# Mutational analysis of an antibody Fv designed against a PqqD family protein

The target was a PqqD family protein from Polyangiaceae.

Target sequence: MTEPRLPRPNPQVLFTELDDGTGVLLHLDTKFYFTLNAAAVIVWKSLAEPIAEPGVIAERITSLFRVDRETAARDVDSVLREMLEDGLVLPA

Starting Fv, numbered sequentially along each chain: VH: QITLKESGPTLVKPTQTLTLTCTVSGFSLTENHVHWIRQPPGKALEWLGVISASGIIKYNAAFMSRLTITKDNSKNQVVLTMNNMDPVDTATYYCARRESYTYWIDYWGQGTLVTVSS VL: DIQMTQSPSSLSASVGDRVTITCKASQDVDDDLAWYQQKPGKAPKLLIYDATSRFTGVPDRFSGSGYGTDFTFTISSLQPEDIATYFCQQYYGLSYTFGQGTKLEIK

A model of the two together, with the target as the first chain:
Amino acid sequence: MTEPRLPRPNPQVLFTELDDGTGVLLHLDTKFYFTLNAAAVIVWKSLAEPIAEPGVIAERITSLFRVDRETAARDVDSVLREMLEDGLVLPA
Amino acid sequence: QITLKESGPTLVKPTQTLTLTCTVSGFSLTENHVHWIRQPPGKALEWLGVISASGIIKYNAAFMSRLTITKDNSKNQVVLTMNNMDPVDTATYYCARRESYTYWIDYWGQGTLVTVSS
Amino acid sequence: DIQMTQSPSSLSASVGDRVTITCKASQDVDDDLAWYQQKPGKAPKLLIYDATSRFTGVPDRFSGSGYGTDFTFTISSLQPEDIATYFCQQYYGLSYTFGQGTKLEIK
Repeated sequence: MTEPRLPRPNPQVLFTELDDGTGVLLHLDTKFYFTLNAAAVIVWKSLAEPIAEPGVIAERITSLFRVDRETAARDVDSVLREMLEDGLVLPA
Repeated sequence: QITLKESGPTLVKPTQTLTLTCTVSGFSLTENHVHWIRQPPGKALEWLGVISASGIIKYNAAFMSRLTITKDNSKNQVVLTMNNMDPVDTATYYCARRESYTYWIDYWGQGTLVTVSS
Repeated sequence: DIQMTQSPSSLSASVGDRVTITCKASQDVDDDLAWYQQKPGKAPKLLIYDATSRFTGVPDRFSGSGYGTDFTFTISSLQPEDIATYFCQQYYGLSYTFGQGTKLEIK
């Protein structure tokens, strides 16, 4: 069985983390500006690590926020899909 | 039944900050996106931005320096803040729903007219 | 941004007439196009999505066609309650953009 690989941050996207744990993304090619809540920042930063599956990211979300594991897993999947749609991350 | 309702001031002065609240019912903000769109009198609708089900916010580049969109999933509220209002920002402001996994907007609020005048 | 140009800007027609409105995109938008009806003082209502698909509860007299840059919205037999402004909207790009609208009146 082959596990799905996580997408990678698009190198044309600039990330700035704010003091409150939220973040800003600027897509240099499209010029679109995005803001990320604290959970989405954790997802974004995790993509730069050698992570084997989305479940590891979901566990981080569960440990840092008051959400159950199933909700965290769905939220991570939703964040990744949305980042793919907007060109913020690239397919593996 | 799916509803969205915009509330906030109907008159603001130039340079002031506009804050509008969209209160939703009949769907979850964790499974749906909410768009903000405005319509200046006699002109085309203008898309302002979207806050996604997951909380990612995308802004129209023309407005991004003045806009903030936030939400509270438990209160069923989405908030638009627009700084440095000008008379050209006079418009009817709408919030509208898009389901996750779709790309079209299906349900709109009734709109609220905001007049920017001294 | 992808510009959406509608024509005509207004038209008058009689009950029972076939009405046709066109929308042209400045670039290819595939079938990522919606048509809305907006009655005076009311919010837009979705009629057609993905260029040709009728939204729930929309009468059969409303239809859409086209792909790419050229799109057509048709009312096959105009009814008195169809007085409204009609807008196209693309959702192919990262920004959503709208046509300027077509005001439809009954003679």

All structures and effects on binding were computational predictions, not measurements.

## Variant 1: heavy S54Y

The binder was changed by heavy S54Y, and a large impairment of binding was predicted. In the starting design, which served as the first reference, this CDR-H2 serine hydrogen-bonded to target E82 and, through its backbone, to N37, while resting against V79. The variant could not be placed reliably, possibly because a bulky ring was hard to fit among these neighbours.

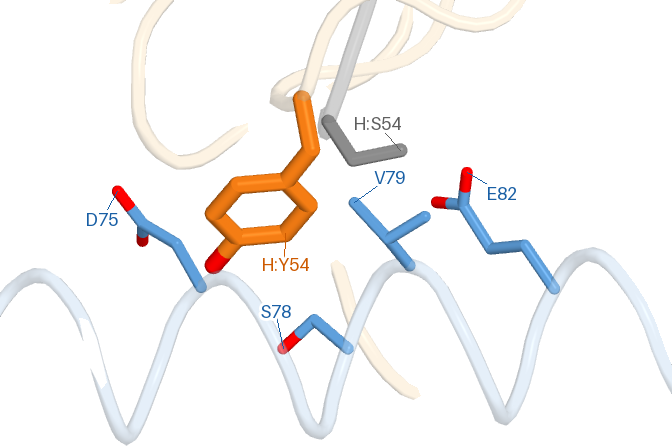
Heavy S54Y, with the old side chain in gray, the new one in orange, and target D75, S78, V79 and E82 in blue. These views use one predicted model apiece and draw its polar contacts as dashes; the discussion ignores those that don't recur across predictions.

## Variant 2: heavy H33Y + S54Y + Y103R

The predicted affinity of heavy H33Y + S54Y + Y103R stayed about level with the reference, which was retained. Heavy Y33 hydrogen-bonded to target E82, which the histidine had only grazed. Heavy Y54 lost the serine's hydrogen bonds but lay against target D75, S78 and V79, and heavy G55 gained a backbone bond to target N37. Heavy R103 lost the hydrogen bond to target E85. The accompanying mutations apparently offset the cost of S54Y.

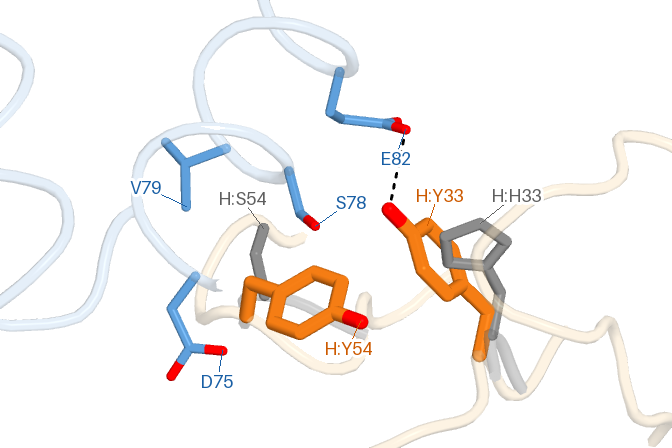
Heavy S54Y + H33Y with target D75, S78, V79 and E82.

## Variant 3: light L94V

Set against the reference, light L94V showed far inferior predicted binding. The CDR-L3 leucine had contacted target T30, F32 and D86. No dependable complex emerged with valine, whose shorter, β-branched side chain may have fitted this patch poorly.

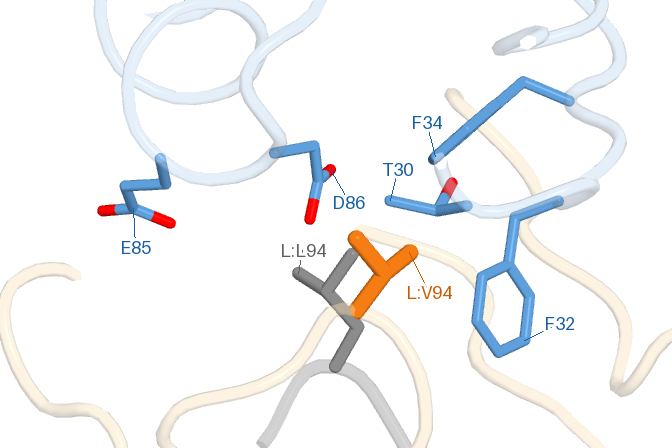
Light L94V with target T30, F32, F34, E85 and D86.

## Variant 4: heavy S52D + S100M + Y103I

Heavy S52D + S100M + Y103I was predicted to bind far worse, and its position was uncertain. Heavy S52 and Y103 had hydrogen-bonded to target E82 and E85, respectively, while heavy S100 had brushed target R81. Aspartate beside E82 could have caused repulsion, but its effect was not separated from those of the CDR-H3 mutations.

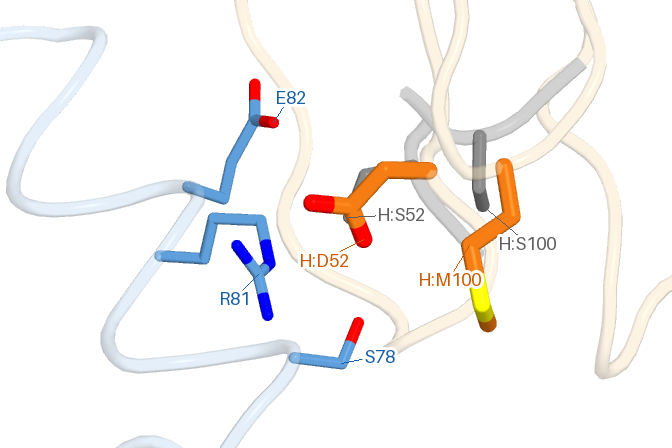
Heavy S52D + S100M with target S78, R81 and E82.

## Variant 5: heavy S54I + G55V + Y59L

Modelling indicated that heavy S54I + G55V + Y59L greatly weakened the interface, leaving its geometry unresolved. These CDR-H2 mutations removed the hydroxyl near target E82, enlarged a glycine close to target T35 and N37, and replaced the ring lying against target Y33. Crowding and lost aromatic contact were both plausible causes.

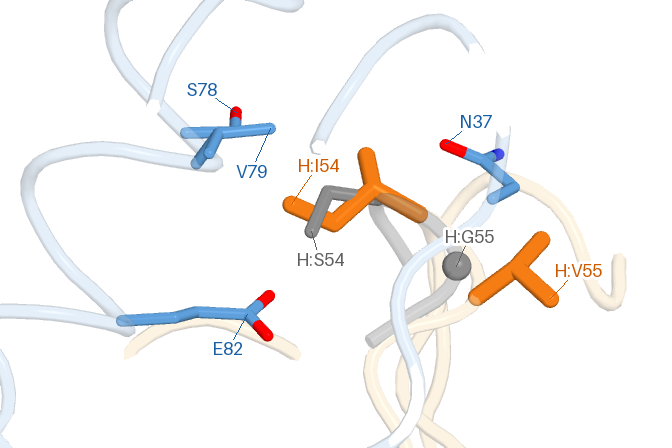
Heavy S54I + G55V with target N37, S78, V79 and E82.

## Variant 6: heavy K58N

The expected effect of heavy K58N was much weaker binding. The CDR-H2 lysine had lain against target F32 and F34 and formed a salt bridge with D86. Short, neutral asparagine probably served neither role, although the modelled complex was too uncertain to show this.

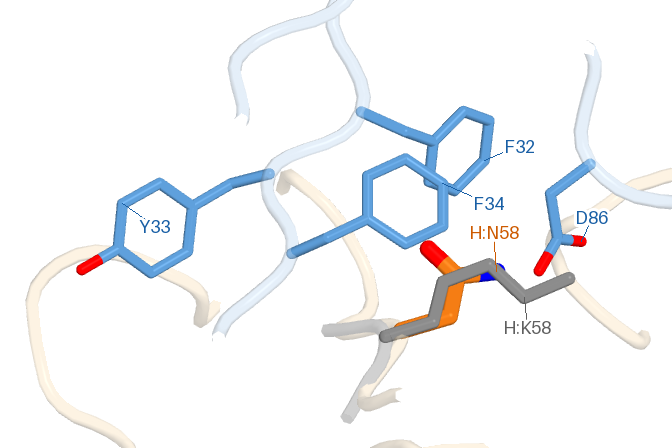
Heavy K58N, laid onto the earlier design's pose, with target F32, Y33, F34 and D86.

## Variant 7: heavy K58M

The binder was changed by heavy K58M, and impaired binding was predicted, with no reliable placement. Methionine resembles the nonpolar stem of lysine but cannot form its salt bridge with target D86. The loss was milder than with asparagine, suggesting that both the stem and the charge mattered.

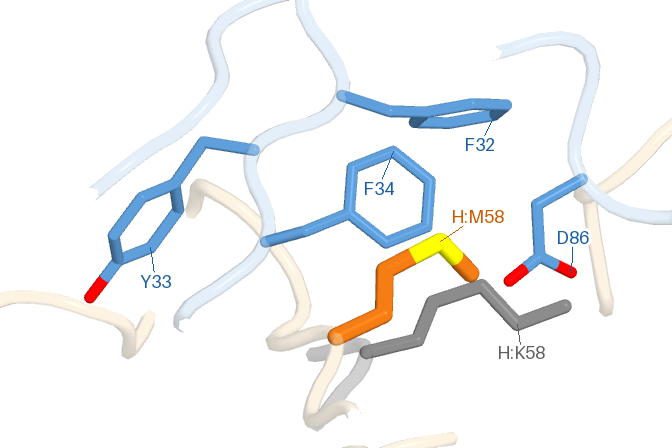
Heavy K58M with target F32, Y33, F34 and D86.

## Variant 8: heavy H33L + heavy Y103F + light V29I

With heavy H33L + heavy Y103F + light V29I, computed affinity sank far below the reference. Phenylalanine lacked the hydroxyl with which heavy Y103 could bond to target E85. Heavy H33 had only skimmed target E82, and light V29 in CDR-L1 had made no steady contact. Without a trustworthy structure, the cause remained unassigned.

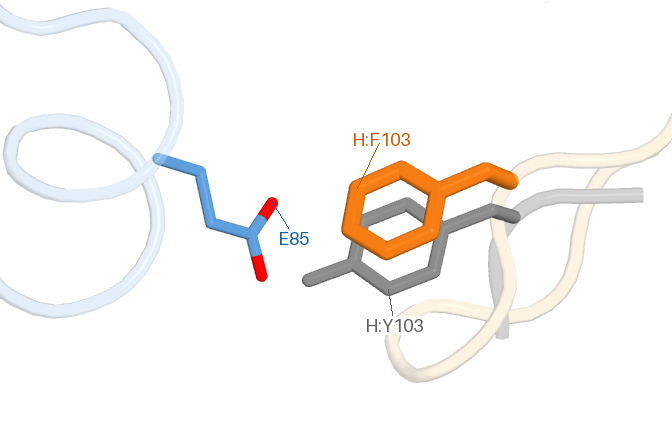
Heavy Y103F with target E85.

## Variant 9: heavy S52R + I56Q + Y101E

Compared with the reference, heavy S52R + I56Q + Y101E was far inferior in predicted binding and had no well-defined orientation. Heavy S52 had bonded to target E82, heavy I56 had nestled against target L36 and M83, and heavy Y101 had contacted target R81. A polar glutamine in the hydrophobic patch was one possible liability.

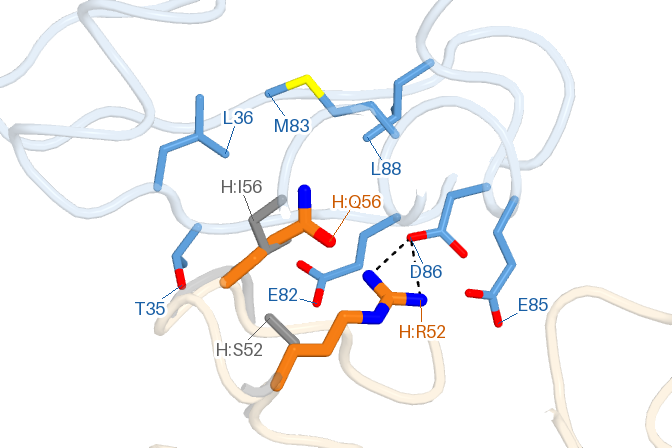
Heavy I56Q + S52R with target T35, L36, E82, M83, E85, D86 and L88.

## Variant 10: heavy H33Y + S52R + I57V

Heavy H33Y + S52R + I57V was predicted to bind far better and became the reference. Heavy R52 gave up the serine's hydrogen bond to target E82, lying along that residue and forming a salt bridge with D86. Heavy Y33 in CDR-H1 turned a marginal contact with target E82 into packing and a hydrogen bond, while heavy V57 kept the backbone pairing with target T35. Heavy W47, I56 and Y59 gained contacts with target F32, A40 and T35, respectively. A better match to the acidic helix probably contributed, although no mutation was tested alone.

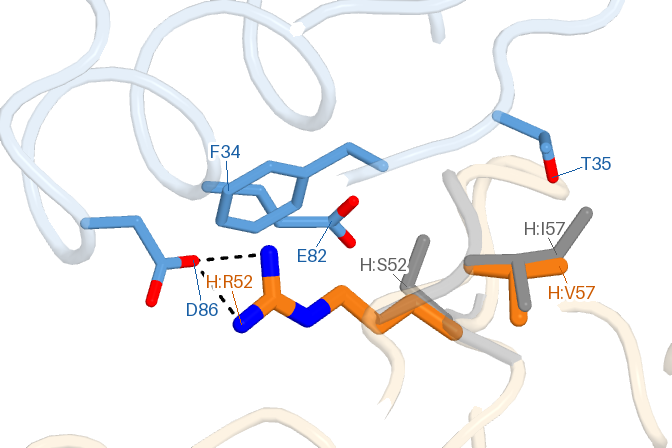
Heavy I57V + S52R with target F34, T35, E82 and D86.

## Variant 11: heavy G55L + heavy I56K + light L94I

In the model, heavy G55L + heavy I56K + light L94I severely weakened the interface, and no credible arrangement emerged. The mutations added bulk near target T35 and N37, put a charge against nonpolar L36, A40 and M83, and altered the branching beside T30 and F32. Any of these could have been harmful.

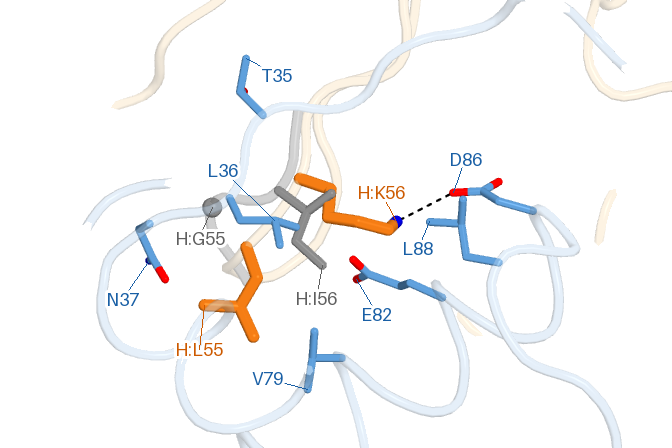
Heavy I56K + G55L with target T35, L36, N37, V79, E82, D86 and L88.

## Variant 12: heavy Y33L + R52S + Y103F

The predicted effect of heavy Y33L + R52S + Y103F was weaker binding. Heavy L33 no longer engaged target E82. Heavy S52 hydrogen-bonded to that glutamate, but the arginine's salt bridge to target D86 was gone. Heavy F103 scarcely reached target E85, and light L94 lost contact with target T30 and F32. The result was consistent with a role for polar contacts along the helix.

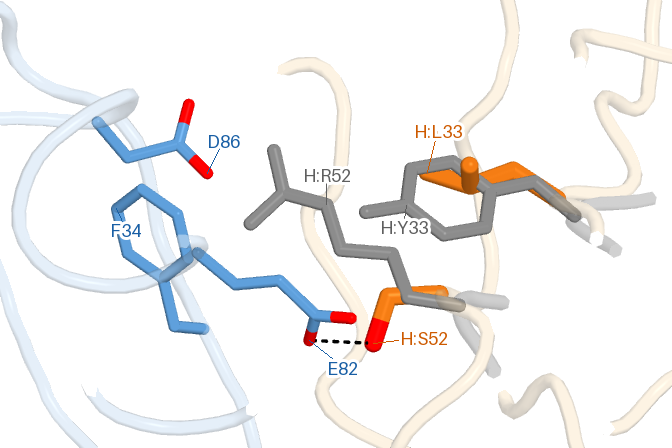
Heavy R52S + Y33L with target F34, E82 and D86.

## Variant 13: heavy I56R

Heavy I56R was introduced, and a large impairment of predicted binding followed. The isoleucine had sat against target L36, A40 and M83, whereas the variant could not be positioned with confidence. This single mutation suggested that the patch disfavoured a long, charged side chain, in keeping with the combinations containing glutamine or lysine here.

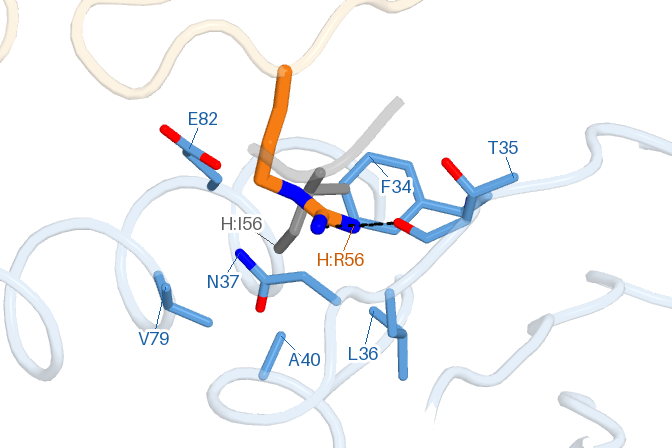
Heavy I56R with target F34, T35, L36, N37, A40, V79 and E82.

## Variant 14: light L94R

The predicted affinity of light L94R rose above the reference, and the mutation was carried forward. Like leucine, arginine contacted target T30 and F32, so the contacts did not explain the gain. Its long stem may have preserved packing while its charge complemented the nearby acidic surface, although it formed no modelled salt bridge.

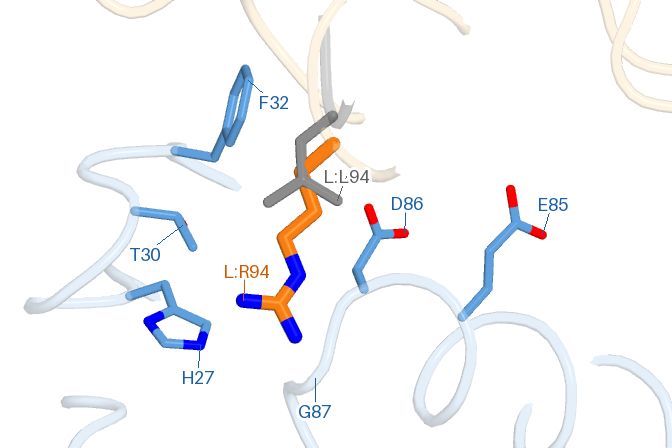
Light L94R with target H27, T30, F32, E85, D86 and G87.

## Variant 15: heavy V57E + K58F + Y59R

Against the new reference, heavy V57E + K58F + Y59R showed far inferior computed binding and no settled geometry. Heavy V57 and Y59 had paired with the backbone of target T35 and Y33, flanking the heavy K58 salt bridge to target D86. Replacing the whole segment removed that lysine and may have disturbed the strand pairing.

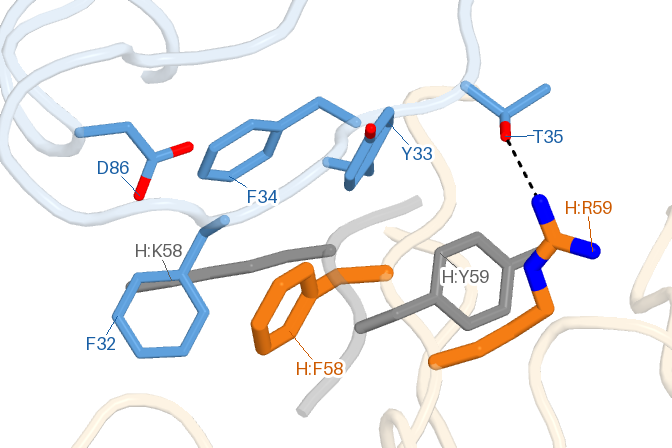
Heavy K58F + Y59R with target F32, Y33, F34, T35 and D86.

## Variant 16: heavy V57W

Heavy V57W was predicted to bind far worse, with its placement left in doubt. Both valine and isoleucine had supported a backbone hydrogen bond to target T35. That bond requires no particular side chain, so tryptophan may have interfered through its bulk or a weaker preference for the strand conformation.

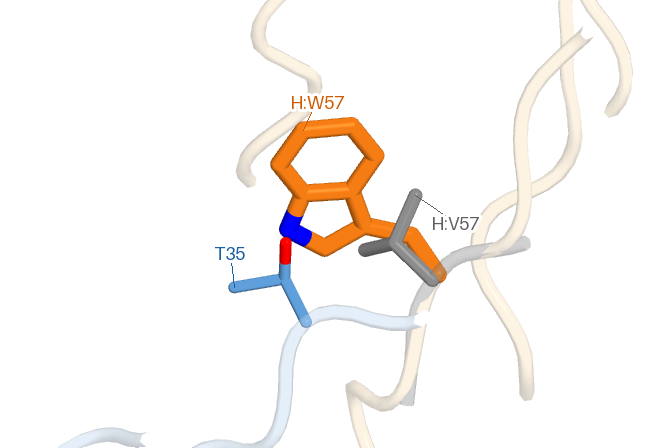
Heavy V57W with target T35.

## Variant 17: heavy A53Y + G55L + K58Y

Modelling indicated that heavy A53Y + G55L + K58Y greatly weakened the interface, and new contacts could not be assigned. Heavy A53 had lightly touched target S78 and E82, as heavy G55 had target T35 and N37. Enlarging them may have crowded the loop, although losing the heavy K58 salt bridge could also have been responsible.

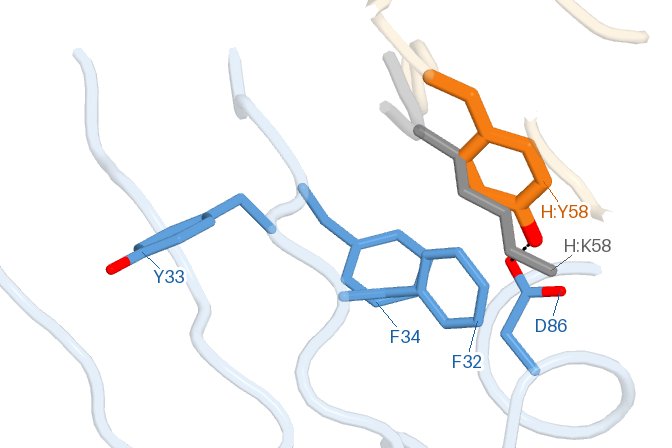
Heavy K58Y with target F32, Y33, F34 and D86.

## Variant 18: heavy S100G

With heavy S100G, expected binding was neither clearly stronger nor weaker, and the reference was kept. The backbone hydrogen bond from this CDR-H3 position to target R81 disappeared, as did the contact between light R94 and target F32. Neither appeared essential in this setting.

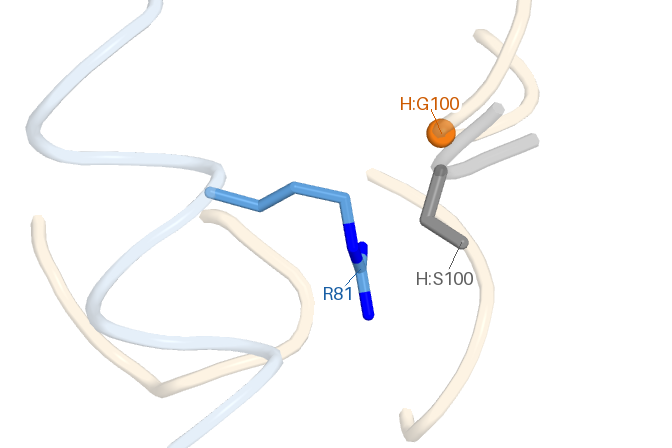
Heavy S100G with target R81.

## Final design

The best design was variant 14, which carried heavy H33Y + S52R + I57V and light L94R. Its interface was modelled with confidence, and its predicted binding was far better than that of the starting Fv.

Final sequence: VH: QITLKESGPTLVKPTQTLTLTCTVSGFSLTENYVHWIRQPPGKALEWLGVIRASGIVKYNAAFMSRLTITKDNSKNQVVLTMNNMDPVDTATYYCARRESYTYWIDYWGQGTLVTVSS VL: DIQMTQSPSSLSASVGDRVTITCKASQDVDDDLAWYQQKPGKAPKLLIYDATSRFTGVPDRFSGSGYGTDFTFTISSLQPEDIATYFCQQYYGRSYTFGQGTKLEIK

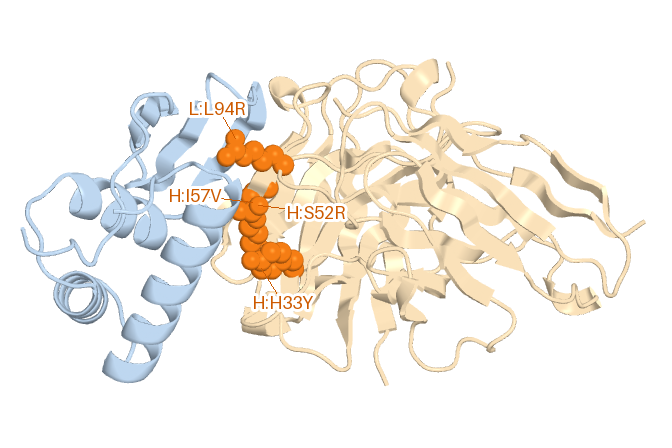
The final complex, with the target in pale blue, the binder in pale orange, and side chains that differ from the start as orange spheres.

## Features favoured by the target

The predictions favoured a CDR-H2 paired along the target strand from F32 to L36. This arrangement used valine or isoleucine at heavy 57 and tyrosine at heavy 59, with hydrophobic heavy I56 against target L36, A40 and M83. Heavy K58 supplied both a nonpolar stem for target F32 and F34 and a charge for D86.

Along the acidic helix, the predictions favoured hydrogen-bond donors and positive charge: heavy Y33 and S54 at target E82, heavy R52 at target D86, and heavy R98 at target E85, which heavy Y103 also contacted. The gain with heavy Y33 and R52 was seen only together with V57. At light 94, arginine was preferred to leucine, and leucine to valine.

The predictions argued against polar or charged residues at heavy 56, tryptophan at heavy 57, and replacing heavy K58. Small residues appeared safest at heavy 53 to 55, although tyrosine at 54 was tolerated in one combination and the other two positions were changed only alongside further mutations.